Nanobody variants against a ferredoxin

The starting design is a nanobody (VHH) that sits against its target, a ferredoxin from Pseudomonadota, using all three CDR loops and part of its framework. Every structure and binding effect described here is computed, not measured.

Target sequence: MYVILTTKPDEFHTVMEDGVTSVESYDYIFYGRKRANFTIAQIDGAERITIVEDTPPNIVNKVPSKLFESFGTLEEARAELDTLTHYGSMDIELRLV

Starting design: EVQVVESGGGLVQPGGSLRLSCAASGFPATTYIIATAWYRQAPGNQHERVAIILVFDIISYRDSVKGRFTISRDNAKNTGYLQMNSLKSEDTAVYYCATYAFDVNDDDRTNMYWGQGTQVTVSS

Modelled complex:
Amino acid sequence: MYVILTTKPDEFHTVMEDGVTSVESYDYIFYGRKRANFTIAQIDGAERITIVEDTPPNIVNKVPSKLFESFGTLEEARAELDTLTHYGSMDIELRLV
Amino acid sequence: EVQVVESGGGLVQPGGSLRLSCAASGFPATTYIIATAWYRQAPGNQHERVAIILVFDIISYRDSVKGRFTISRDNAKNTGYLQMNSLKSEDTAVYYCATYAFDVNDDDRTNMYWGQGTQVTVSS
């Protein structure tokens, strides 16, 4: 099972804890500036995904992993990521890291 | 005391639009809402998740509604919305709002609260 995990600089980040394995990670570049990171991860036993707010009071959110959209294959996850970030003729880049 | 109330259902012609609302209230101050989801059930079918919005507007949709439905949330009002456009007869169902929340004092447990549902009927 693959999921797409998001981190946005200065807003929040997703923590890669035990049971969550990063497979591929992409920086979302919008007009030359990084606006987000998208990580395709495998969930192997993790019942919750930790999302930490980067603004005070820095709430730690434990989100049930079953609430995330999941994909049976890496190729399906890549296709969805492409769809989420596709935007006409704007200067958008999804950069593998 | 926790209440989740849907509204905005009704009868509409194919190609029409409806906006569903999900008002959530009665949560203790130590409670954090982490997701709002819309589910639907047609007679004889199982419940299916239509759309979900997580913290930080992380959104996913069922494939059959992508491009036609838009989920959103107004945190100031503790209200979620489902804008349904280009409605089809197969969208006919009772729509349920589910609110997922945890209490900082309740050791990582996430509770789900349902509304009673609102009927959407798409018929010529």

Numbering runs sequentially along each chain, without an antibody scheme. The binder's Ile34, Ile52, Leu54 and Tyr100 cover a hydrophobic patch formed by target Val63, Leu67 and Phe68, and binder Arg49 hydrogen-bonds to the backbone of that leucine. Binder Phe56 rests on target Phe12, Ile51 and Glu53. In the framework, Lys66 forms salt bridges with target Glu69 and Glu80.

1. Can the Y32L/F56R mutant be expected to out-bind the starting design? Result: No, it is predicted to fall far short. Originally, Tyr32 in CDR1 leans on target Ile59, and Phe56 in CDR2 covers target Phe12, Ile51 and Glu53. The mutant cannot be placed reliably. Arginine may suit that largely nonpolar spot poorly, but the effects of the two edits cannot be separated.

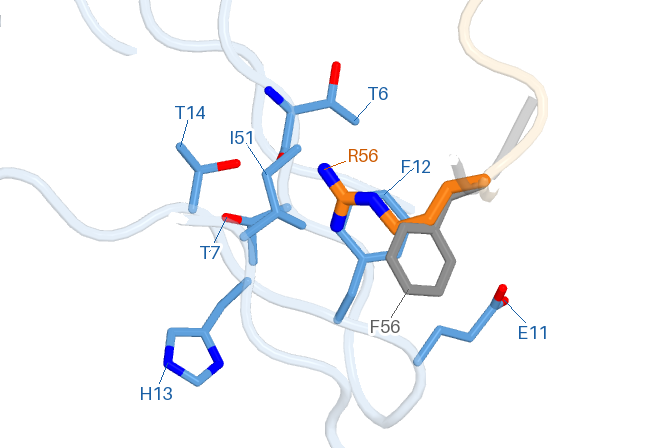
F56R, overlaid on the earlier pose near target Phe12 and Ile51, with the old side chain gray, the new one orange and target residues blue. Each close-up shows one of several predicted models, with close polar atoms joined by dashes; the text counts only contacts that most of the models share.

2. Is V55E a predicted improvement over the starting design? Result: No, it is a large step backward. Val55 in CDR2 only grazes target Ile51, Asn61 and Val63, yet with glutamate there, no dependable binding position emerges. A plausible cost is pushing a charge, which prefers water, against hydrophobic side chains.

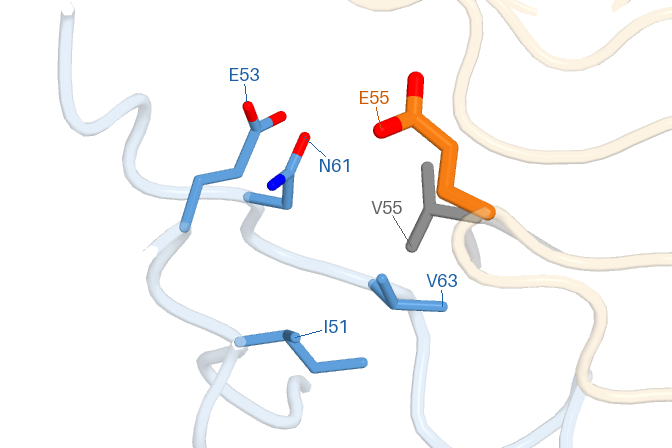
V55E, overlaid on the earlier pose, with target Ile51, Glu53, Asn61 and Val63.

3. Is predicted binding better after F102W, or not? Result: Not better; it is worse. Phe102 in CDR3 brushes Val60 and Asn61 on a target strand. The mutant's placement is uncertain, so we can only suspect that the larger ring lacks room.

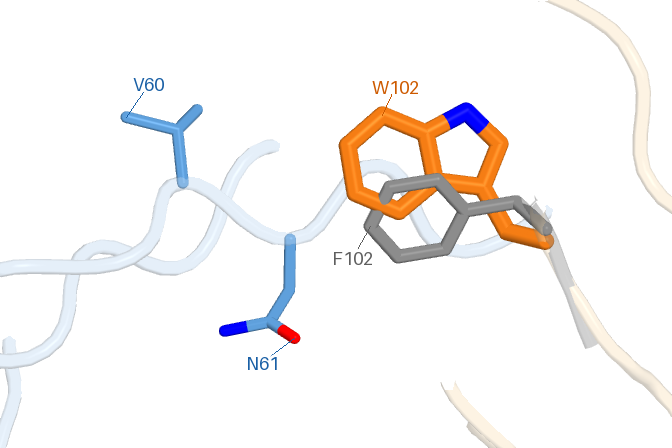
F102W with target Val60 and Asn61.

4. In which direction does R109D push computed binding? Result: Nowhere; it stays about level. Arginine and aspartate at this CDR3 position both just skim target Arg48, perhaps too loosely for the charge reversal to matter. Binder Ile58 gains contact with target Phe12, but the starting design stays in place.

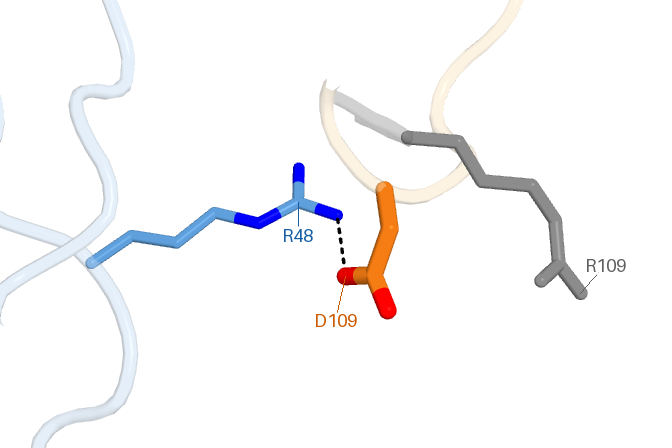
R109D with target Arg48.

5. Say we put F56L/D107L into the binder. Gain, loss, or no real change in predicted binding? Result: Gain. Leu56 keeps the ring's contacts with target Phe12 and Glu53 but gives up Ile51, while binder Ile58 settles against Phe12. In CDR3, Asp107 has no lasting partner, whereas Leu107 lightly meets target Arg48 and Lys62. Either edit could be responsible, and both carry forward into the best design so far.

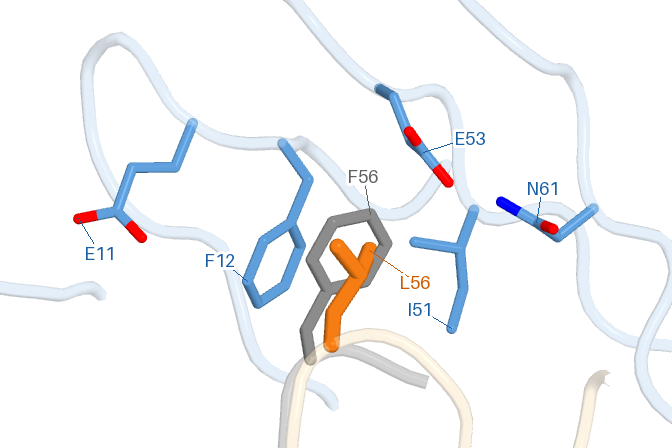
F56L with target Phe12, Ile51 and Glu53.

6. Can the M112E mutant be expected to out-bind the best design so far? Result: Yes, it can. Met112 in CDR3 makes no consistent contact, but Glu112 forms a salt bridge with the target's Lys66, on a helix. Giving an idle position a complementary charge probably explains the gain, and the edit is kept.

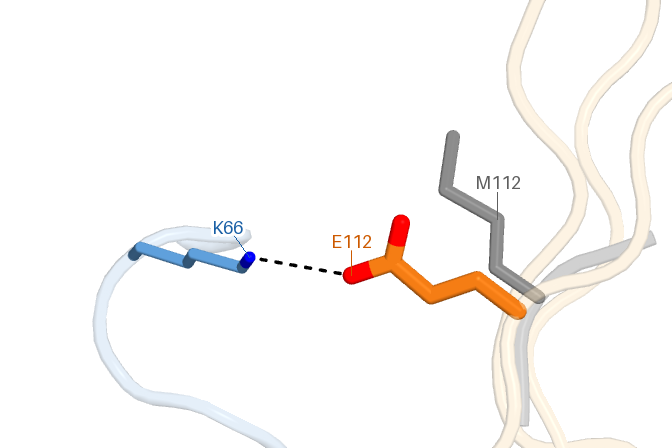
M112E with target Lys66.

7. Is Y32F/I58F a predicted improvement over the best design so far? Result: No, it is a long step backward. Phe32 lies against target Ile59 just as tyrosine does. In CDR2, Ile58 meets target Phe12, while Phe58 also reaches Thr6, Ile51 and Phe68, and binder Lys66 gains a salt bridge to target Glu69. These added contacts do not explain the loss. Crowding at position 58 is possible, but neither edit is tested alone.

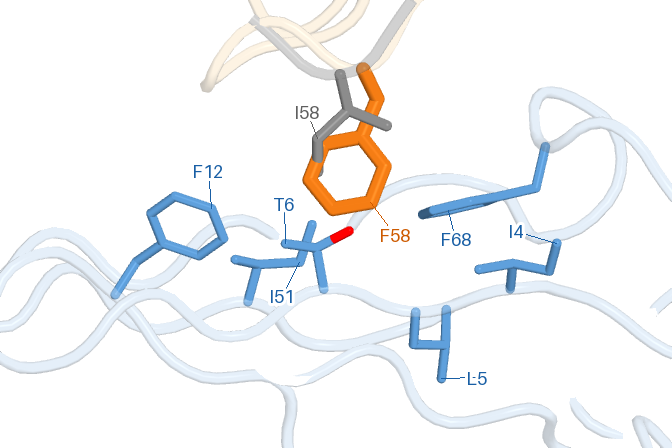
I58F with target Thr6, Phe12, Ile51 and Phe68.

8. Is modelled binding better after D108Q, or not? Result: Not better; essentially unchanged. Asp108 in CDR3 holds target Arg48 through a backbone hydrogen bond and a salt bridge. Glutamine loses the charge pairing but still hydrogen-bonds to that arginine, which may be enough. Asp108 stays.

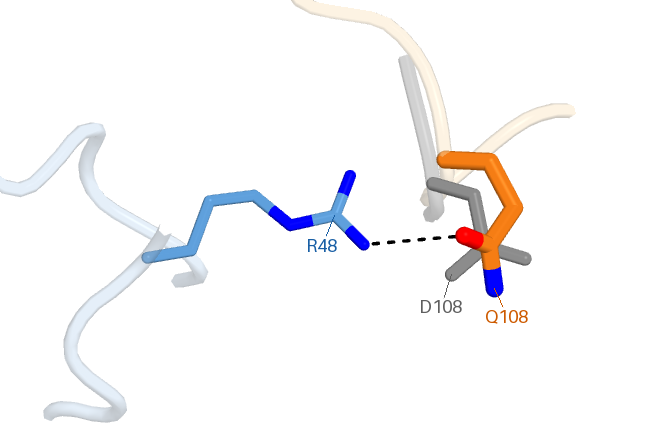
D108Q with target Arg48.

9. In which direction does S60N push predicted binding? Result: Steeply downward. Both serine and asparagine at this CDR2 position sit against target Glu69, but in the mutant, binder Leu54 loses its hold on target Val63. The larger side chain may shift the loop and loosen the hydrophobic patch.

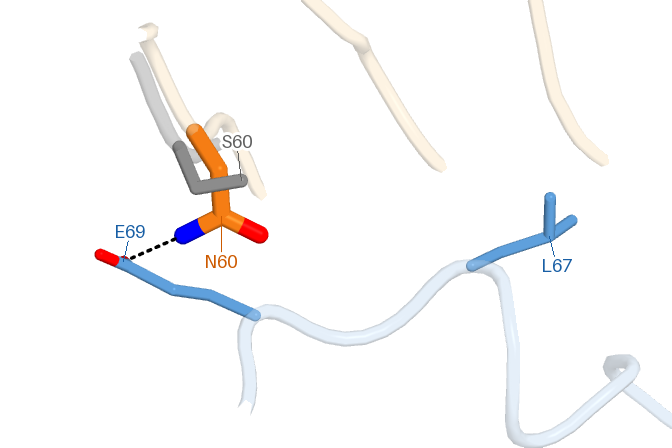
S60N with target Leu67 and Glu69.

10. Say we introduce E112D. Gain, loss, or no real change in computed binding? Result: Loss. The salt bridge from Glu112 to target Lys66 disappears, and aspartate finds no stable partner. The charge is the same but the side chain is one carbon shorter, so reach seems to matter. A bridge gained between the binder's own Lys66 and target Glu69 does not make up the difference.

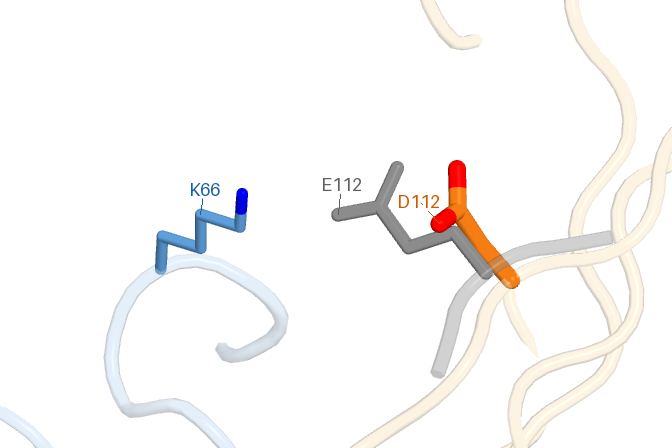
E112D with target Lys66.

11. Can the T110S mutant be expected to out-bind the best design so far? Result: No, it falls short. Thr110 in CDR3 nestles against target Pro64, whereas serine only grazes Pro64 and Arg48. Threonine's methyl group likely supplies the fit to the proline ring. Elsewhere, binder Tyr32 and Ile34 gain contacts with target Asn61 and Pro64 respectively, while binder Asp63 nears the like charge of target Glu80.

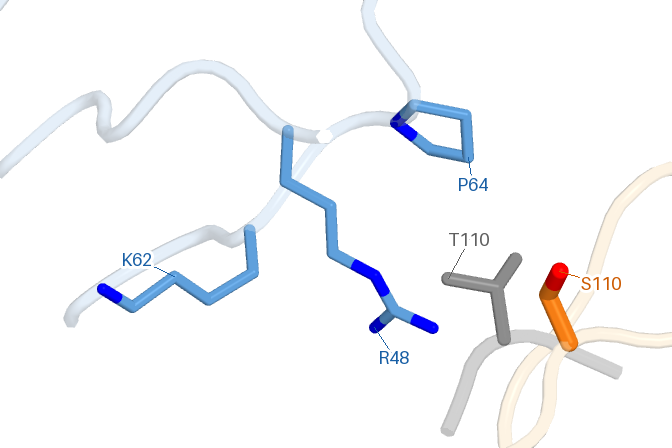
T110S with target Arg48, Lys62 and Pro64.

12. Is F102T a predicted improvement over the best design so far? Result: Yes, a large one. Phe102 brushes target Val60 and Asn61, while Thr102 has no regular contact at all. Binder Tyr32 trades its contact with target Ile59 for a hydrogen bond to Asn61, and binder Leu56 reaches target Ile51, though binder Asp63 approaches target Glu80. Since tryptophan fares worse here, shedding bulk may let the surrounding loops seat better. The edit carries forward.

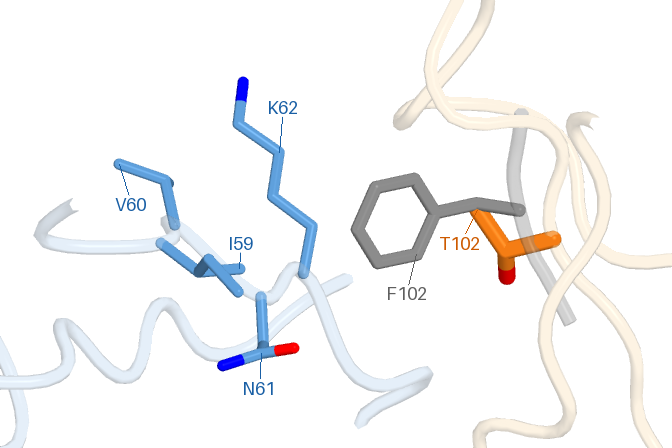
F102T with target Ile59, Val60, Asn61 and Lys62.

13. Is predicted binding better after S60K, or not? Result: Not better; it is worse. Ser60 rests on target Glu69, but lysine only skims Glu69 and Glu80, forming no salt bridge. The loss comes even though binder Leu107 gains target Val60 and binder Asp63 moves clear of target Glu69. As with asparagine, size may be the problem.

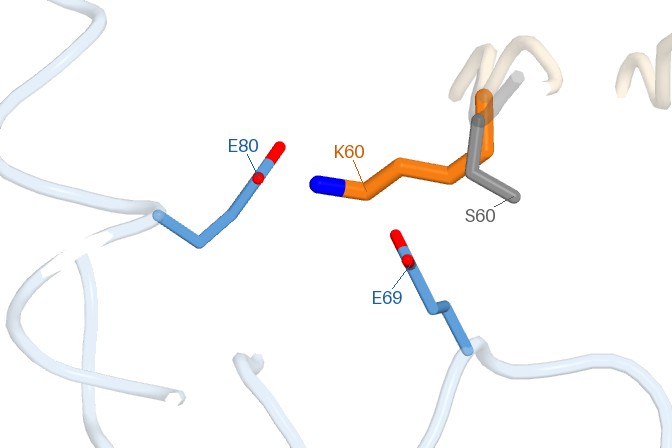
S60K with target Glu69 and Glu80.

14. In which direction does D108Q push computed binding, now that Thr102 is present? Result: Nowhere much; it holds steady. Here Asp108 has a backbone hydrogen bond to target Arg48 and a salt bridge with target Lys62. Glutamine keeps only the backbone bond, again suggesting that the charge is dispensable. The edit is not adopted.

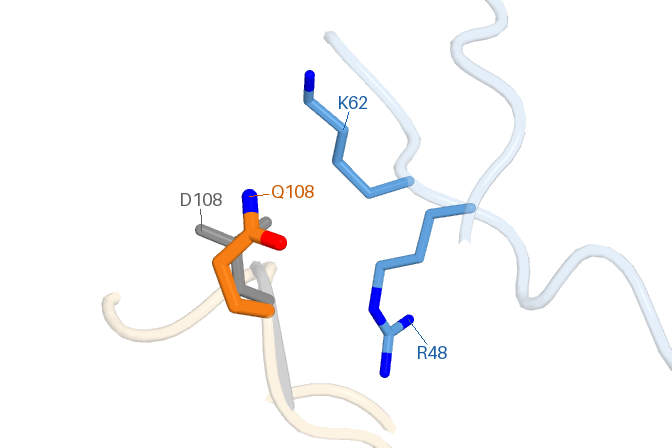
D108Q with target Arg48 and Lys62.

15. Say we make T30S. Gain, loss, or no real change in predicted binding? Result: No real change. Neither residue at this CDR1 position engages the target, which probably explains why the swap that hurts at binder position 110 is harmless here. Thr30 remains.

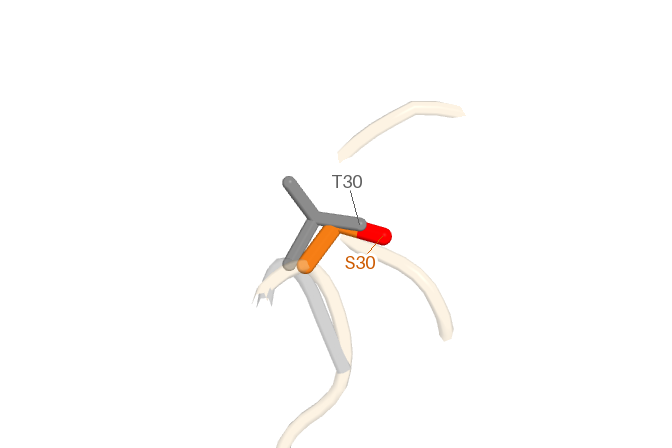
T30S, with no target residue near enough to draw.

16. Can the R109L mutant be expected to out-bind the best design so far? Result: No, it roughly ties. Leucine, like arginine, makes only glancing contact with target Arg48, and a new contact between binder Leu107 and target Val60 brings no clear benefit. Positive, negative and nonpolar side chains all seem tolerated here, and Arg109 stays.

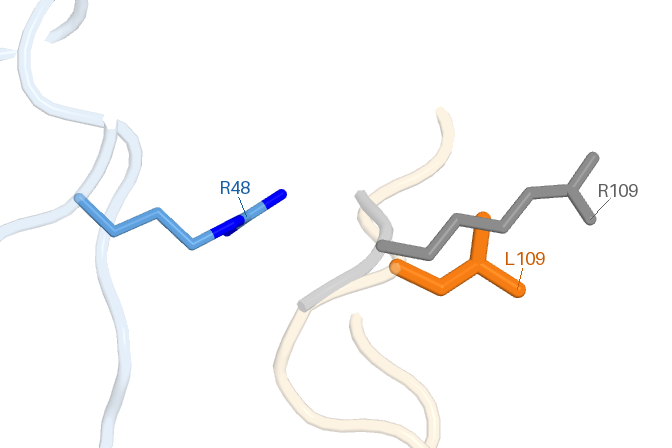
R109L with target Arg48.

17. Is Y32T a predicted improvement over the best design so far? Result: No, it is about on par. Threonine gives up tyrosine's hydrogen bond to target Asn61 without replacing it, and binder Ile34 loses contact with target Val63. The contacts do not explain the tie, but it cautions against crediting that hydrogen bond for the gain from F102T. Tyr32 is retained.

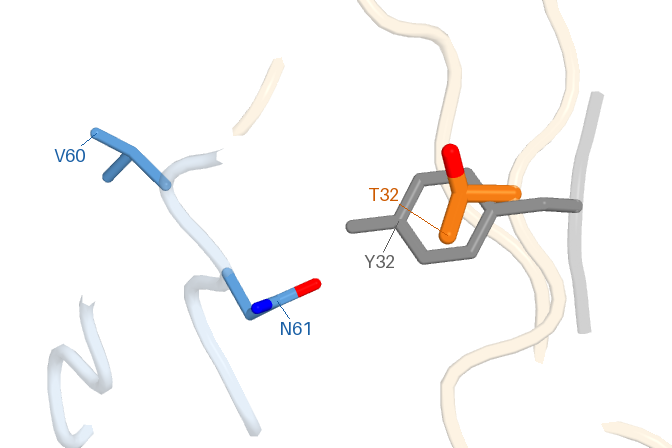
Y32T with target Val60 and Asn61.

The best design overall carries F56L/F102T/D107L/M112E. It is predicted to bind far better than the start, and its interface is modelled with confidence.

Final design: EVQVVESGGGLVQPGGSLRLSCAASGFPATTYIIATAWYRQAPGNQHERVAIILVLDIISYRDSVKGRFTISRDNAKNTGYLQMNSLKSEDTAVYYCATYATDVNDLDRTNEYWGQGTQVTVSS

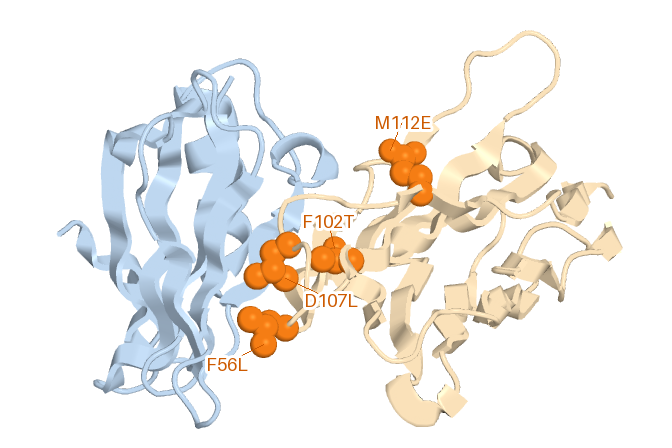
The final complex, with the target pale blue, the binder pale orange and the side chains that differ from the start as orange spheres.

So what does this target want from a binder? The predictions favor a hydrophobic center, with binder Leu56 and Ile58 on target Phe12, and binder Ile34, Ile52, Leu54 and Tyr100, which are never varied here, over target Val63, Leu67 and Phe68. In CDR3 they favor glutamate at 112, long enough to reach target Lys66, threonine at 110 against target Pro64, and a small residue such as threonine at 102. Leucines at binder positions 56 and 107 are supported only as a pair. At binder position 60, beside target Glu69, little serine does best of those tried.

The predictions disfavor glutamate at binder position 55, larger side chains at 60, aromatic bulk at 102, and shortening at 110 or 112. Arginine at 56 and phenylalanine at 58 are suspect, though each appears only alongside another edit. Binder positions 30, 32, 108 and 109 accept the single edits tried with little change in predicted binding.